# Side-chain swaps in a minibinder against a DUF2218 domain-containing protein

The target was a DUF2218 domain-containing protein from Actinomycetes.

Target sequence: MTVLTSRADVPTEAPARYAKQLLSHLGRRTTWTTDGDTSSAEIAGGTGRVAVGDGVLTLVAEASDAETLGRVQHVLGSHLERFGQRSELTVTWTGDVAPGPTPPARGEHRRPAEHG

Starting binder sequence: QLLSKKLRKKIYNETILLTYLVLKKEGKPYSYETIRSAFYRRKNKGRSGFTKEELKIAQDIEDEIYMKPAKAKKLLKKALQ

Here is the predicted structure of the unmutated complex.
């Protein structure tokens, strides 16, 4: 079984506060398990992780297929960006995109709309 | 952010349909076109005409579809029968 992974490190002065907001909001639909500074939950059949660091909030998405990975990334990233809109937080994912032959999407990156 | 444009469009349309059905069941039988237009305005103009309560319903449905696709698939299949 192949596990796809993706990571986003989000610099912020309030990583614990944003982690609390994410866990509280998403906890209405999933159960978080917390071990130290890292919390994990099932999202769409994949796994989302939120880790509180010094001046950084780390998001991790894990899944067995690209669609599920994208759902986890969207759930974690879009909610964090909404919570941090005033601070202009931007979530940029690195790591696996999709296993196998996915054609490159035309036009999505000639204008870099995403920021990392 | 790596979620394909095709999947995002699919979920957008599914959210519209389920929002229409939930509001109808709750005694707010807006037409499907009214709901679709409200989503379009929210996306493109930032204001939809929905009440605070209706926007919460729409957001909760969108979250459900993203986070629980198997459950959402069942609800959509039933609604289209």
């Amino acid at each position: 079984m192949t596990v796809l992974t993706s990571r986003a490190d989000v610099p912020t002065e309030a990583p614990a506060r944003y982690a609390k907001q994410l866990l509280s909001h998403l906890g209405r639909r999933t159960t978080w398990t917390t071990d130290g500074d890292t919390s994990s939950a099932e999202i769409a059949g994949g796994t989302g992780r939120v880790a509180v660091g010094d001046g950084v909030l780390t998001l991790v998405a894990e899944a067995s297929d690209a669609e599920t990975l994208g759902r986890v990334q969207h759930v974690l990233g879009s909610h964090l960006e909404r919570f941090g809109q005033r601070s202009e937080l931007t979530v940029t994912w690195t790591g696996d995109v999709a296993p196998g032959p996915t054609p490159p999407a035309r036009g999505e990156h000639r204008r870099p709309a995403e920021h990392g | 952010q790596l979620l394909s444009k095709k999947l995002r469009k699919k979920i957008y349309n599914e959210t519209i349909l389920l929002t229409y059905l939930v509001l109808k069941k709750e005694g707010k039988p807006y037409s499907y076109e009214t709901i679709r237009s409200a989503f379009y305005r929210r996306k493109n103009k930032g204001r939809s005409g929905f009440t605070k309560e209706e926007l919460k319903i729409a957001q909760d449905i969108e979250d459900e579809i993203y986070m629980k696709p198997a459950k959402a698939k069942k609800l959509l299949k039933k609604a289209l029968q």

All structures and binding outcomes described here are computational predictions, and none was measured.

## Helix 1 and the helix 3 contact patch

Round 1 made the swap L21→F in binder helix 1, where the leucine had no lasting contact with the target. The variant ranked better and became the best design so far. F21 made no lasting contact either, although the binder shifted on the target. The contacts did not explain the gain, which may have come from altered packing within the binder.

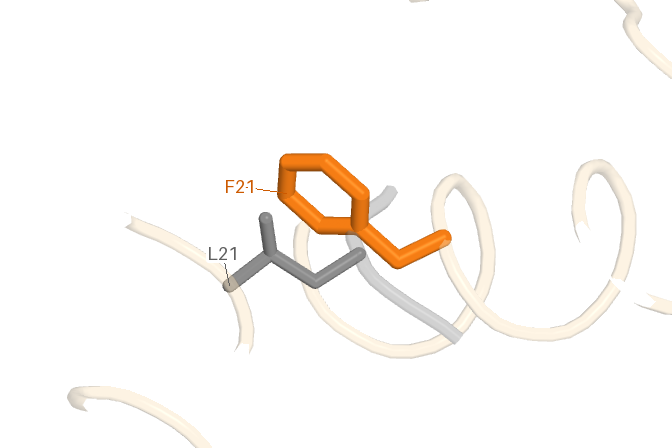
L21→F, with no target residue near enough to draw; close-ups show the old side chain in gray, the new one in orange and target residues in blue. The close-ups each come from a single predicted structure, whose polar contacts are dashed; the description keeps to bonds found in a majority of the models.

Round 2 tried D60→E + Y66→T in helix 3. Binder D60 had formed salt bridges with target R28 and R29 and a backbone hydrogen bond to R29. Y66 had rested against target R71, H74 and V75, with its backbone bonded to R71. The pair was predicted to weaken binding greatly and was dropped. The binder could no longer be placed reliably. A longer acid may have misaligned the salt bridges, or threonine may have been too small to replace the aromatic ring.

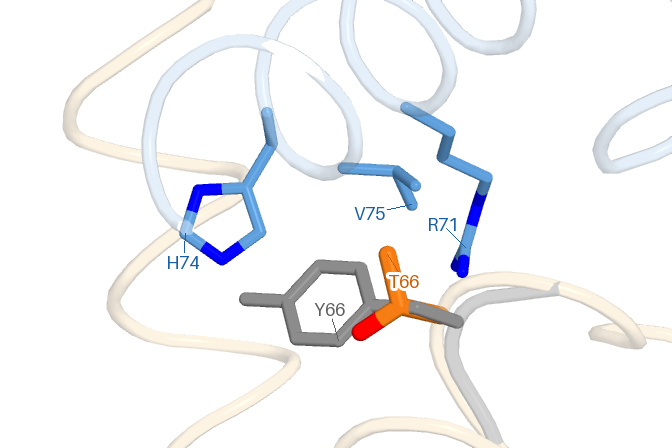
Y66→T beside target R71, H74 and V75.

## The N-terminus and the loop after helix 3

Round 3 combined L2→A + K68→Y. Binder L2 had no regular partner on the target, while K68 had hydrogen-bonded to the backbone of target R29. The variant ranked worse and was not kept. Y68 retained that bond and leaned on R29, but binder M67 lost contact with target L26, as did binder P69 with target A44. The bulky ring may have displaced its neighbors, though this round could not separate the two swaps.

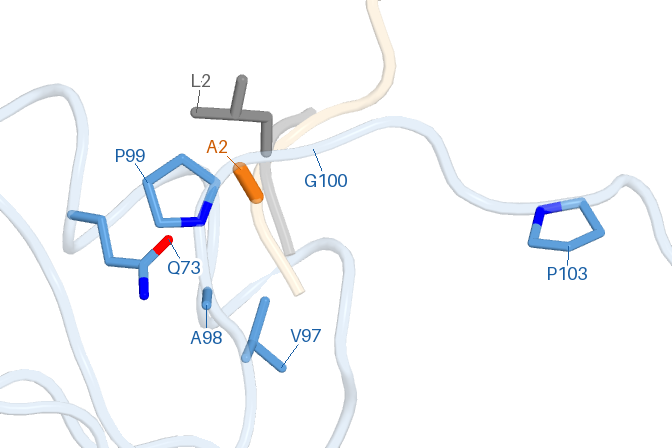
L2→A with target Q73, V97, A98, P99, G100 and P103.

Round 4 tested L2→A + K9→E, at binder positions that had made no consistent target contact. Predicted binding was about unchanged, and neither swap was carried forward. The binder moved, but A2 and E9 remained unengaged. This tolerance pointed to K68→Y as the likelier cause of the loss in round 3.

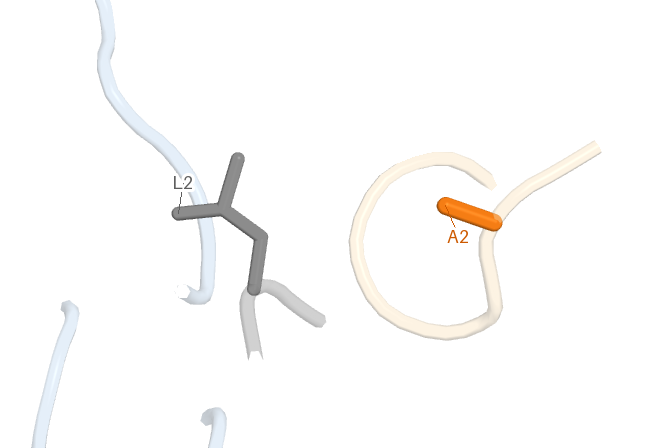
L2→A, with the old binder superposed on the new pose and no target residue within drawing range.

## Helix 3 and its surroundings near target R29

Round 5 introduced D63→Q + M67→Y. Binder D63 had hydrogen-bonded to target H25 and H79 and lain against R29. M67 had nestled among target L26, R29, T30, I43 and V75, its backbone bonded to that of A44. The result was far inferior by the score and was discarded. No dependable binding arrangement emerged. A rigid tyrosine plausibly fitted poorly into a largely nonpolar pocket that accommodated flexible methionine, but the change at position 63 could also have been responsible.

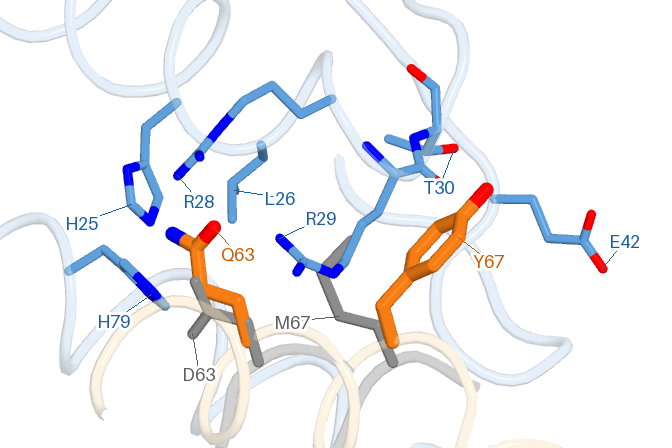
D63→Q + M67→Y overlaid on the earlier pose, among target H25, L26, R28, R29, T30 and H79.

Round 6 paired Q1→Y + D63→Q. Binder Q1 had only grazed target V97 and A98, whereas D63 had engaged target H25, H79 and R29. This variant ranked far worse and was set aside. Its position on the target was uncertain. Sharing D63→Q with round 5 suggested that a short, charged acceptor suited these histidines and the adjacent arginine better than a longer, neutral amide, although that swap was never tested alone.

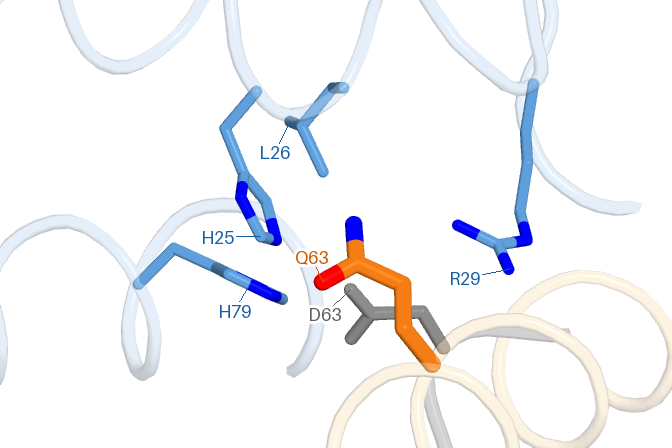
D63→Q overlaid on the earlier pose, with target H25, L26, R29 and H79.

Round 7 made E64→D + M67→L. Binder E64 had formed a salt bridge with target R29, and M67 had occupied the pocket around target L26, I43 and V75. The variant was predicted to bind far more weakly and was rejected. No trustworthy complex was obtained, even though both swaps preserved chemical class. Aspartate may have fallen short of the arginine, or branched leucine may have fitted the pocket less well than unbranched methionine.

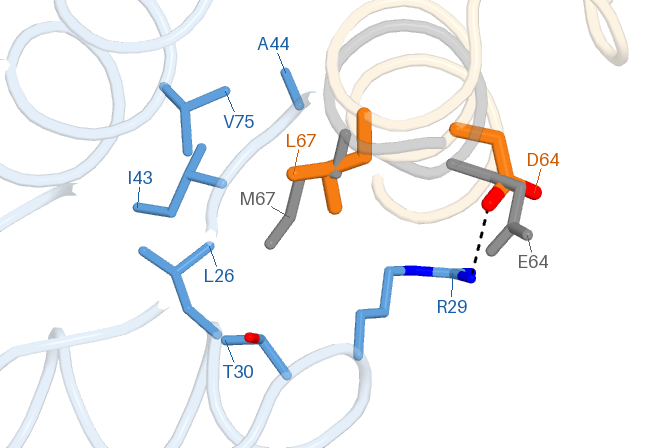
E64→D + M67→L with target L26, R29, T30, I43, A44 and V75.

Round 8 tried L7→S + K68→S. Binder L7, in helix 1, had touched target E67, and K68 had bonded to the backbone of target R29. The combination was predicted to be very harmful and was not retained. The model gave no clear placement for the binder. Serine may have been too short to supply the leucine's packing surface, the lysine's reach, or both.

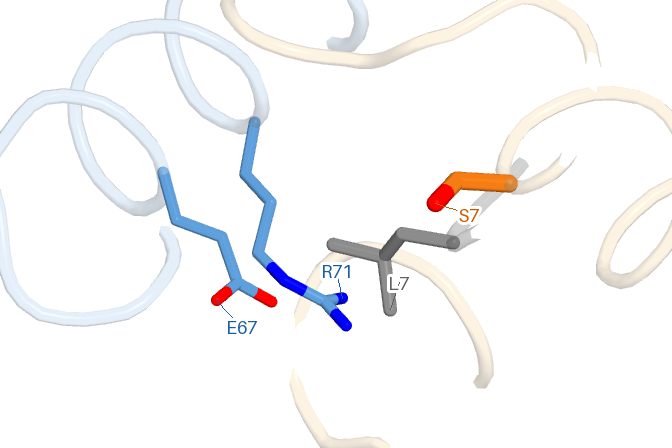
L7→S near target E67 and R71.

Round 9 made the single swap I65→T in helix 3, where the isoleucine's only target contact had been a backbone hydrogen bond to R71. It ranked far worse, so I65 stayed. The binding mode became uncertain, which the contacts did not explain, since threonine offers the same backbone. The polar side chain may have destabilized the end of the helix or its packing within the binder.

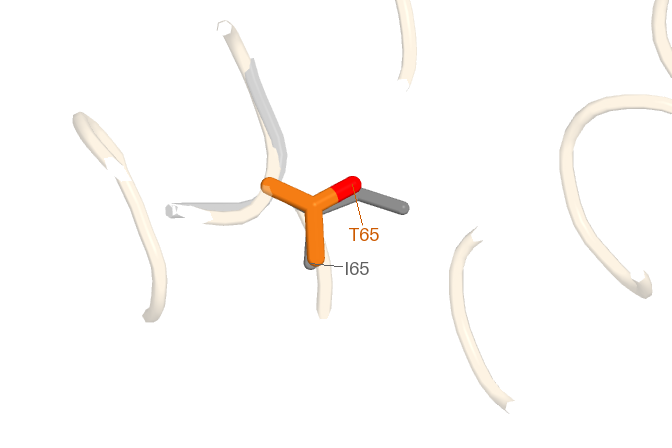
I65→T, with no target residue close enough to show.

Round 10 combined D60→S + K68→Y. Binder D60 had paired with the charges of target R28 and R29, and K68 had bonded to the R29 backbone. Binding was predicted to be much weaker, and the pair was dropped. In a shifted pose, S60 hydrogen-bonded to R29 but made no salt bridges, while Y68 kept its bond and lay against R29. Binder D63 no longer packed against R29, and M67 lost target L26 and its backbone bond to A44. Removing the negative charge probably added to a disturbance from the tyrosine.

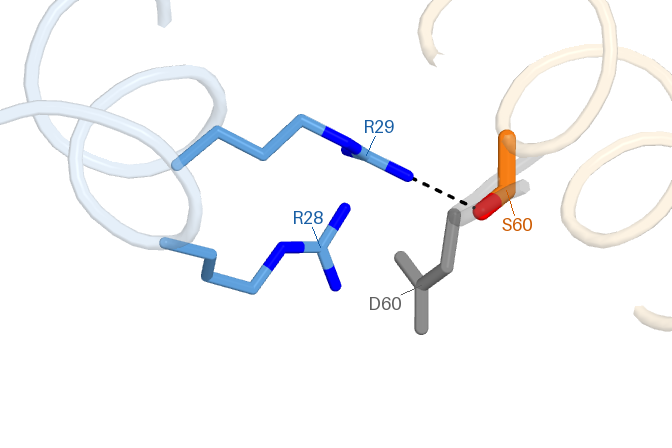
D60→S facing target R28 and R29.

Round 11 tested D60→V + I65→A, replacing the binder's salt-bridge partner for target R28 and R29 and a residue whose backbone bonded to target R71. By the score the variant was far inferior, and it was not kept. It could not be docked with confidence. Valine cannot pair with arginine's charge, and alanine may have removed internal support. Because alanine favors helices, any harm from it more likely reflected lost bulk.

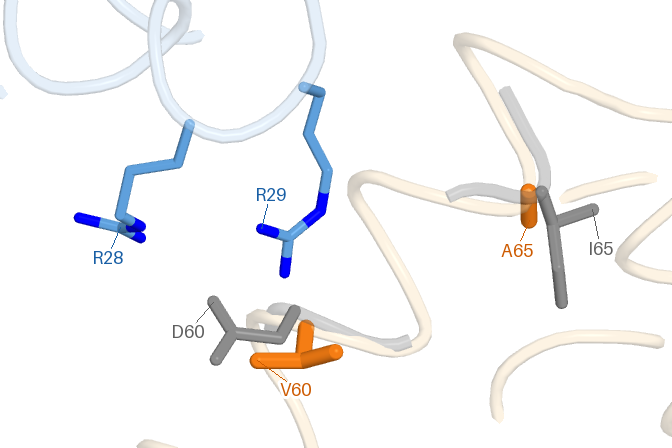
D60→V + I65→A with target R28 and R29.

Round 12 introduced I65→F + K68→F. The backbone of binder I65 had bonded to target R71, and K68 had bonded to the backbone of target R29. The swaps were predicted to weaken binding and were discarded. The binder shifted, with F65 keeping its bond and F68 only resting on R29. Packing of binder D63 against R29, and of P69 against target A44, disappeared. Phenylalanine's lack of a side-chain hydrogen-bond donor may have contributed, as may crowding by either ring.

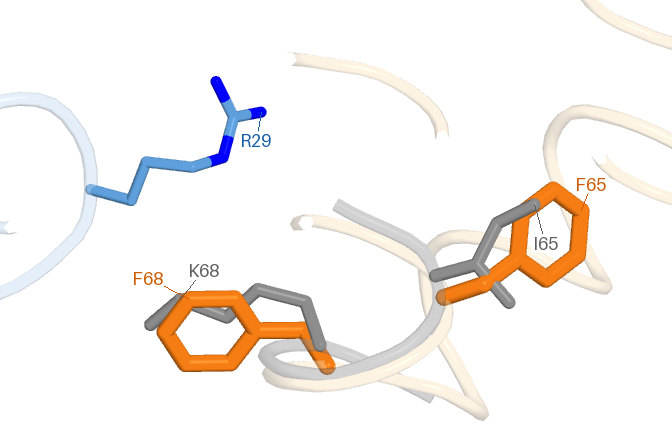
I65→F + K68→F with target R29.

## The N-terminal segment, helix 1 and loop position 68

Round 13 made L2→S + Y12→A, in the binder's N-terminal loop and helix 1, where neither residue had held a persistent target contact. The pair ranked about the same and was not adopted. S2 and A12 also found no stable partners. As the pose changed, binder L3 met target A66, while D60 lost its backbone bond to target R29, so the gain and loss may have offset each other.

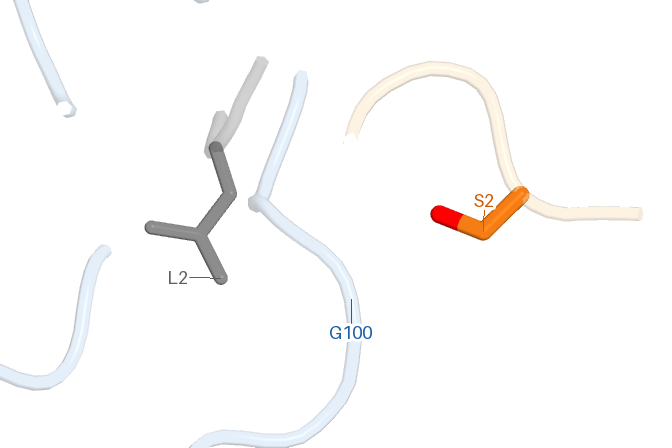
L2→S near target G100, with the old binder superposed on the new pose.

Round 14 tested K68→Y alone, replacing the binder lysine that had bonded to the backbone of target R29. The swap was predicted to be harmful, and lysine was retained. Y68 preserved the bond, but the binder moved and M67 lost target L26, T30 and the backbone bond to A44. Binder L2 gained contact with target L69 and Q73, while binder R42 approached the like-charged target R82. Tyrosine was thus sufficient to lower the ranking, probably by loosening the adjacent methionine.

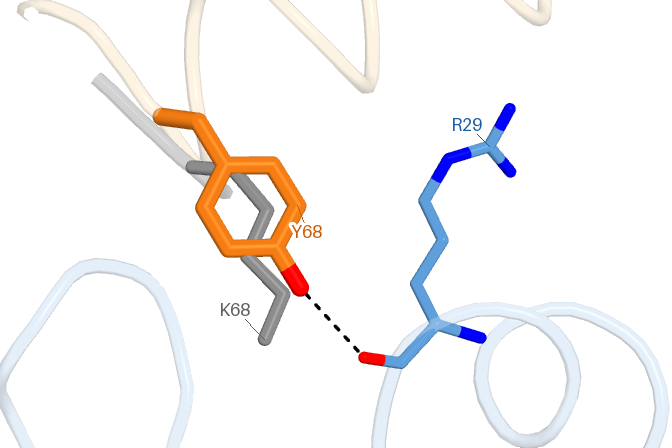
K68→Y beside target R29.

Round 15 paired M67→Q + K68→F. Binder M67 had filled the pocket formed by target L26, R29, T30, I43 and V75, and K68 had bonded to the R29 backbone. The variant ranked far worse and was rejected. No credible bound geometry was found. Glutamine resembles methionine in length, but burying its polar amide was likely costly, and phenylalanine could not have supplied the lysine's side-chain bond.

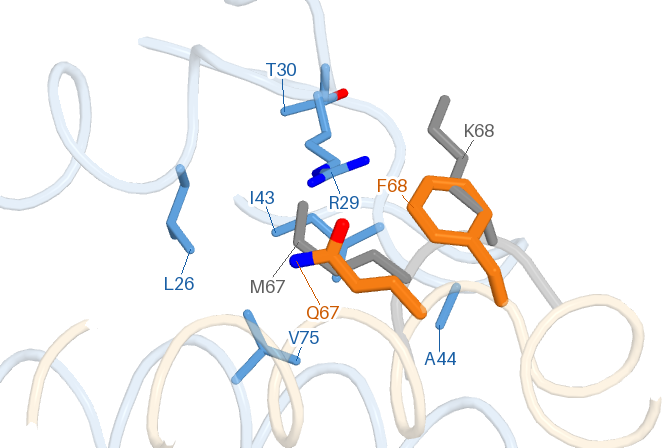
M67→Q + K68→F among target L26, R29, T30, I43, A44 and V75.

Round 16 tried K10→R + E54→D, in binder helices 1 and 3, where neither residue had made a lasting target contact. The variant was predicted to bind more tightly and became the best design so far, adding both swaps to F21. In the shifted pose, R10 formed a salt bridge with target E67, despite lying near the positive target R71. D54 remained unengaged. Arginine's long reach and broad charged group offered the likelier explanation, although neither swap was isolated.

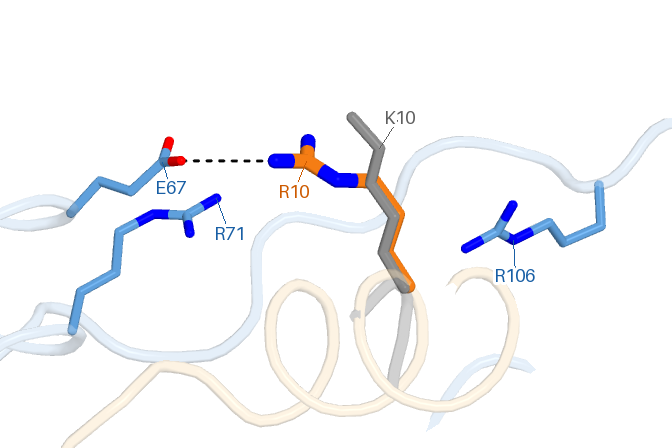
K10→R with target E67, R71 and R106, the old binder superposed on the new pose.

Round 17 applied K68→Y to this updated binder, in which K68 both bonded to the backbone of target R29 and packed against that residue. It was predicted to weaken binding sharply and was not kept. Y68 maintained both interactions, yet the pose moved, binder D63 lost its packing with R29, and M67 lost target L26 and T30. Every variant containing Y68 had lost the contact between M67 and L26, supporting an indirect cost at the methionine pocket.

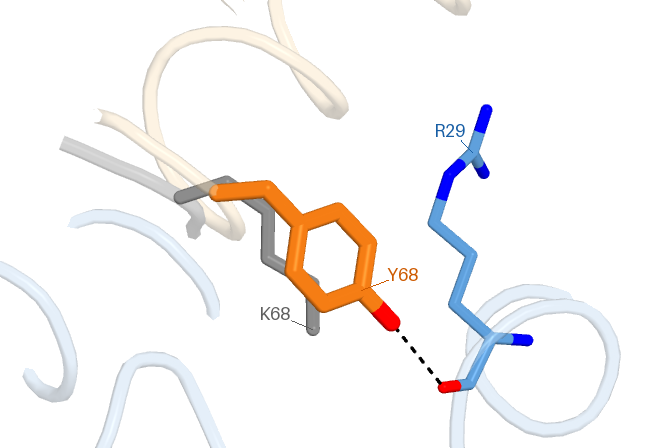
K68→Y shown with target R29.

Round 18 combined L2→A + L7→Q. In the best design so far, binder L2 lay against target Q73, W93 and V97, and L7 against target E67. The variant was superior by the score, and both swaps were kept. After a shift in pose, A2 sat against target A66, L69 and V97 and made a backbone hydrogen bond to Q73, while Q7 still touched E67. Binder Q1 and R8 gained contact with target P103, although Y66 lost its backbone bond to target R71.

The smaller alanine may have let the N-terminus settle closer, and glutamine, unlike serine, may have been long enough to stand in for leucine. L2→A had brought no evident gain in earlier pairings, so any benefit may have depended on Q7 or on the swaps from round 16.

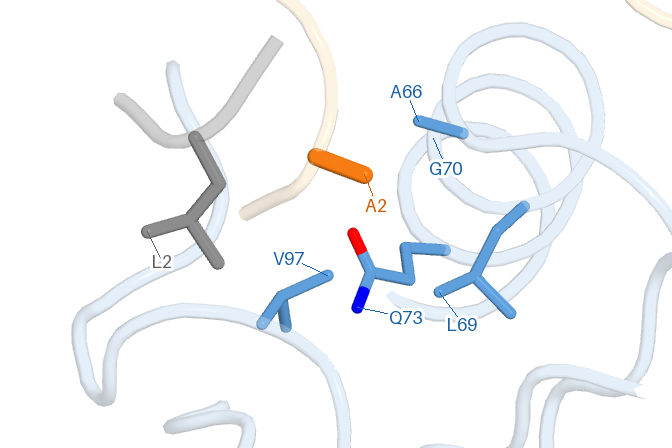
L2→A with target A66, L69, G70, Q73 and V97, the old binder superposed on the new pose.

## The interface as a whole

The best design overall came from round 18 and carried L2→A + L7→Q + K10→R + L21→F + E54→D. It ranked far better than the starting binder, and its interface was predicted with confidence.

Final binder sequence: QALSKKQRKRIYNETILLTYFVLKKEGKPYSYETIRSAFYRRKNKGRSGFTKEDLKIAQDIEDEIYMKPAKAKKLLKKALQ

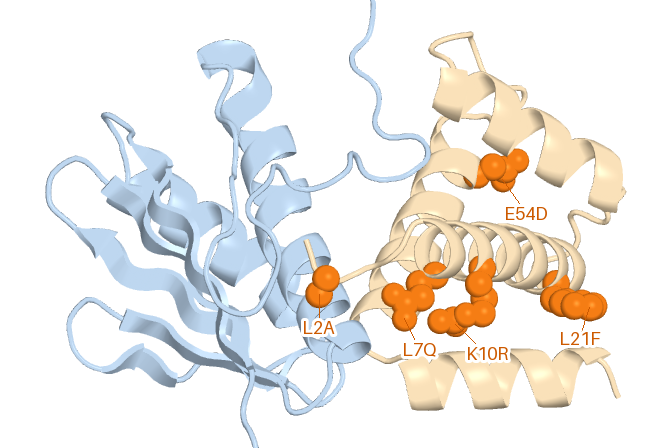
The whole final complex, with the target in pale blue, the binder in pale orange and side chains that differ from the start as orange spheres.

The predictions favored an interface carried by binder helix 3 and the following loop, with their original contact residues intact. These were the acids D60 and E64 at the target's R28/R29 patch, D63 at target H25 and H79, aromatic Y66 against target R71 and H74, and flexible, nonpolar M67 in the pocket around target L26, I43 and V75. Because these binder positions were changed only in paired swaps, their individual importance remained an inference. Single swaps did favor isoleucine over threonine at position 65 and lysine over tyrosine at position 68.

Predicted gains came from outside this patch. The favored binder had a small residue at position 2, glutamine at 7 and arginine at 10 beside target E67, and phenylalanine at 21 with no direct partner. The predictions argued against removing or resizing the acids at 60, 63 and 64, replacing M67, making position 65 small or polar, and placing an aromatic ring at 68, where even a preserved hydrogen bond came with poorer packing nearby.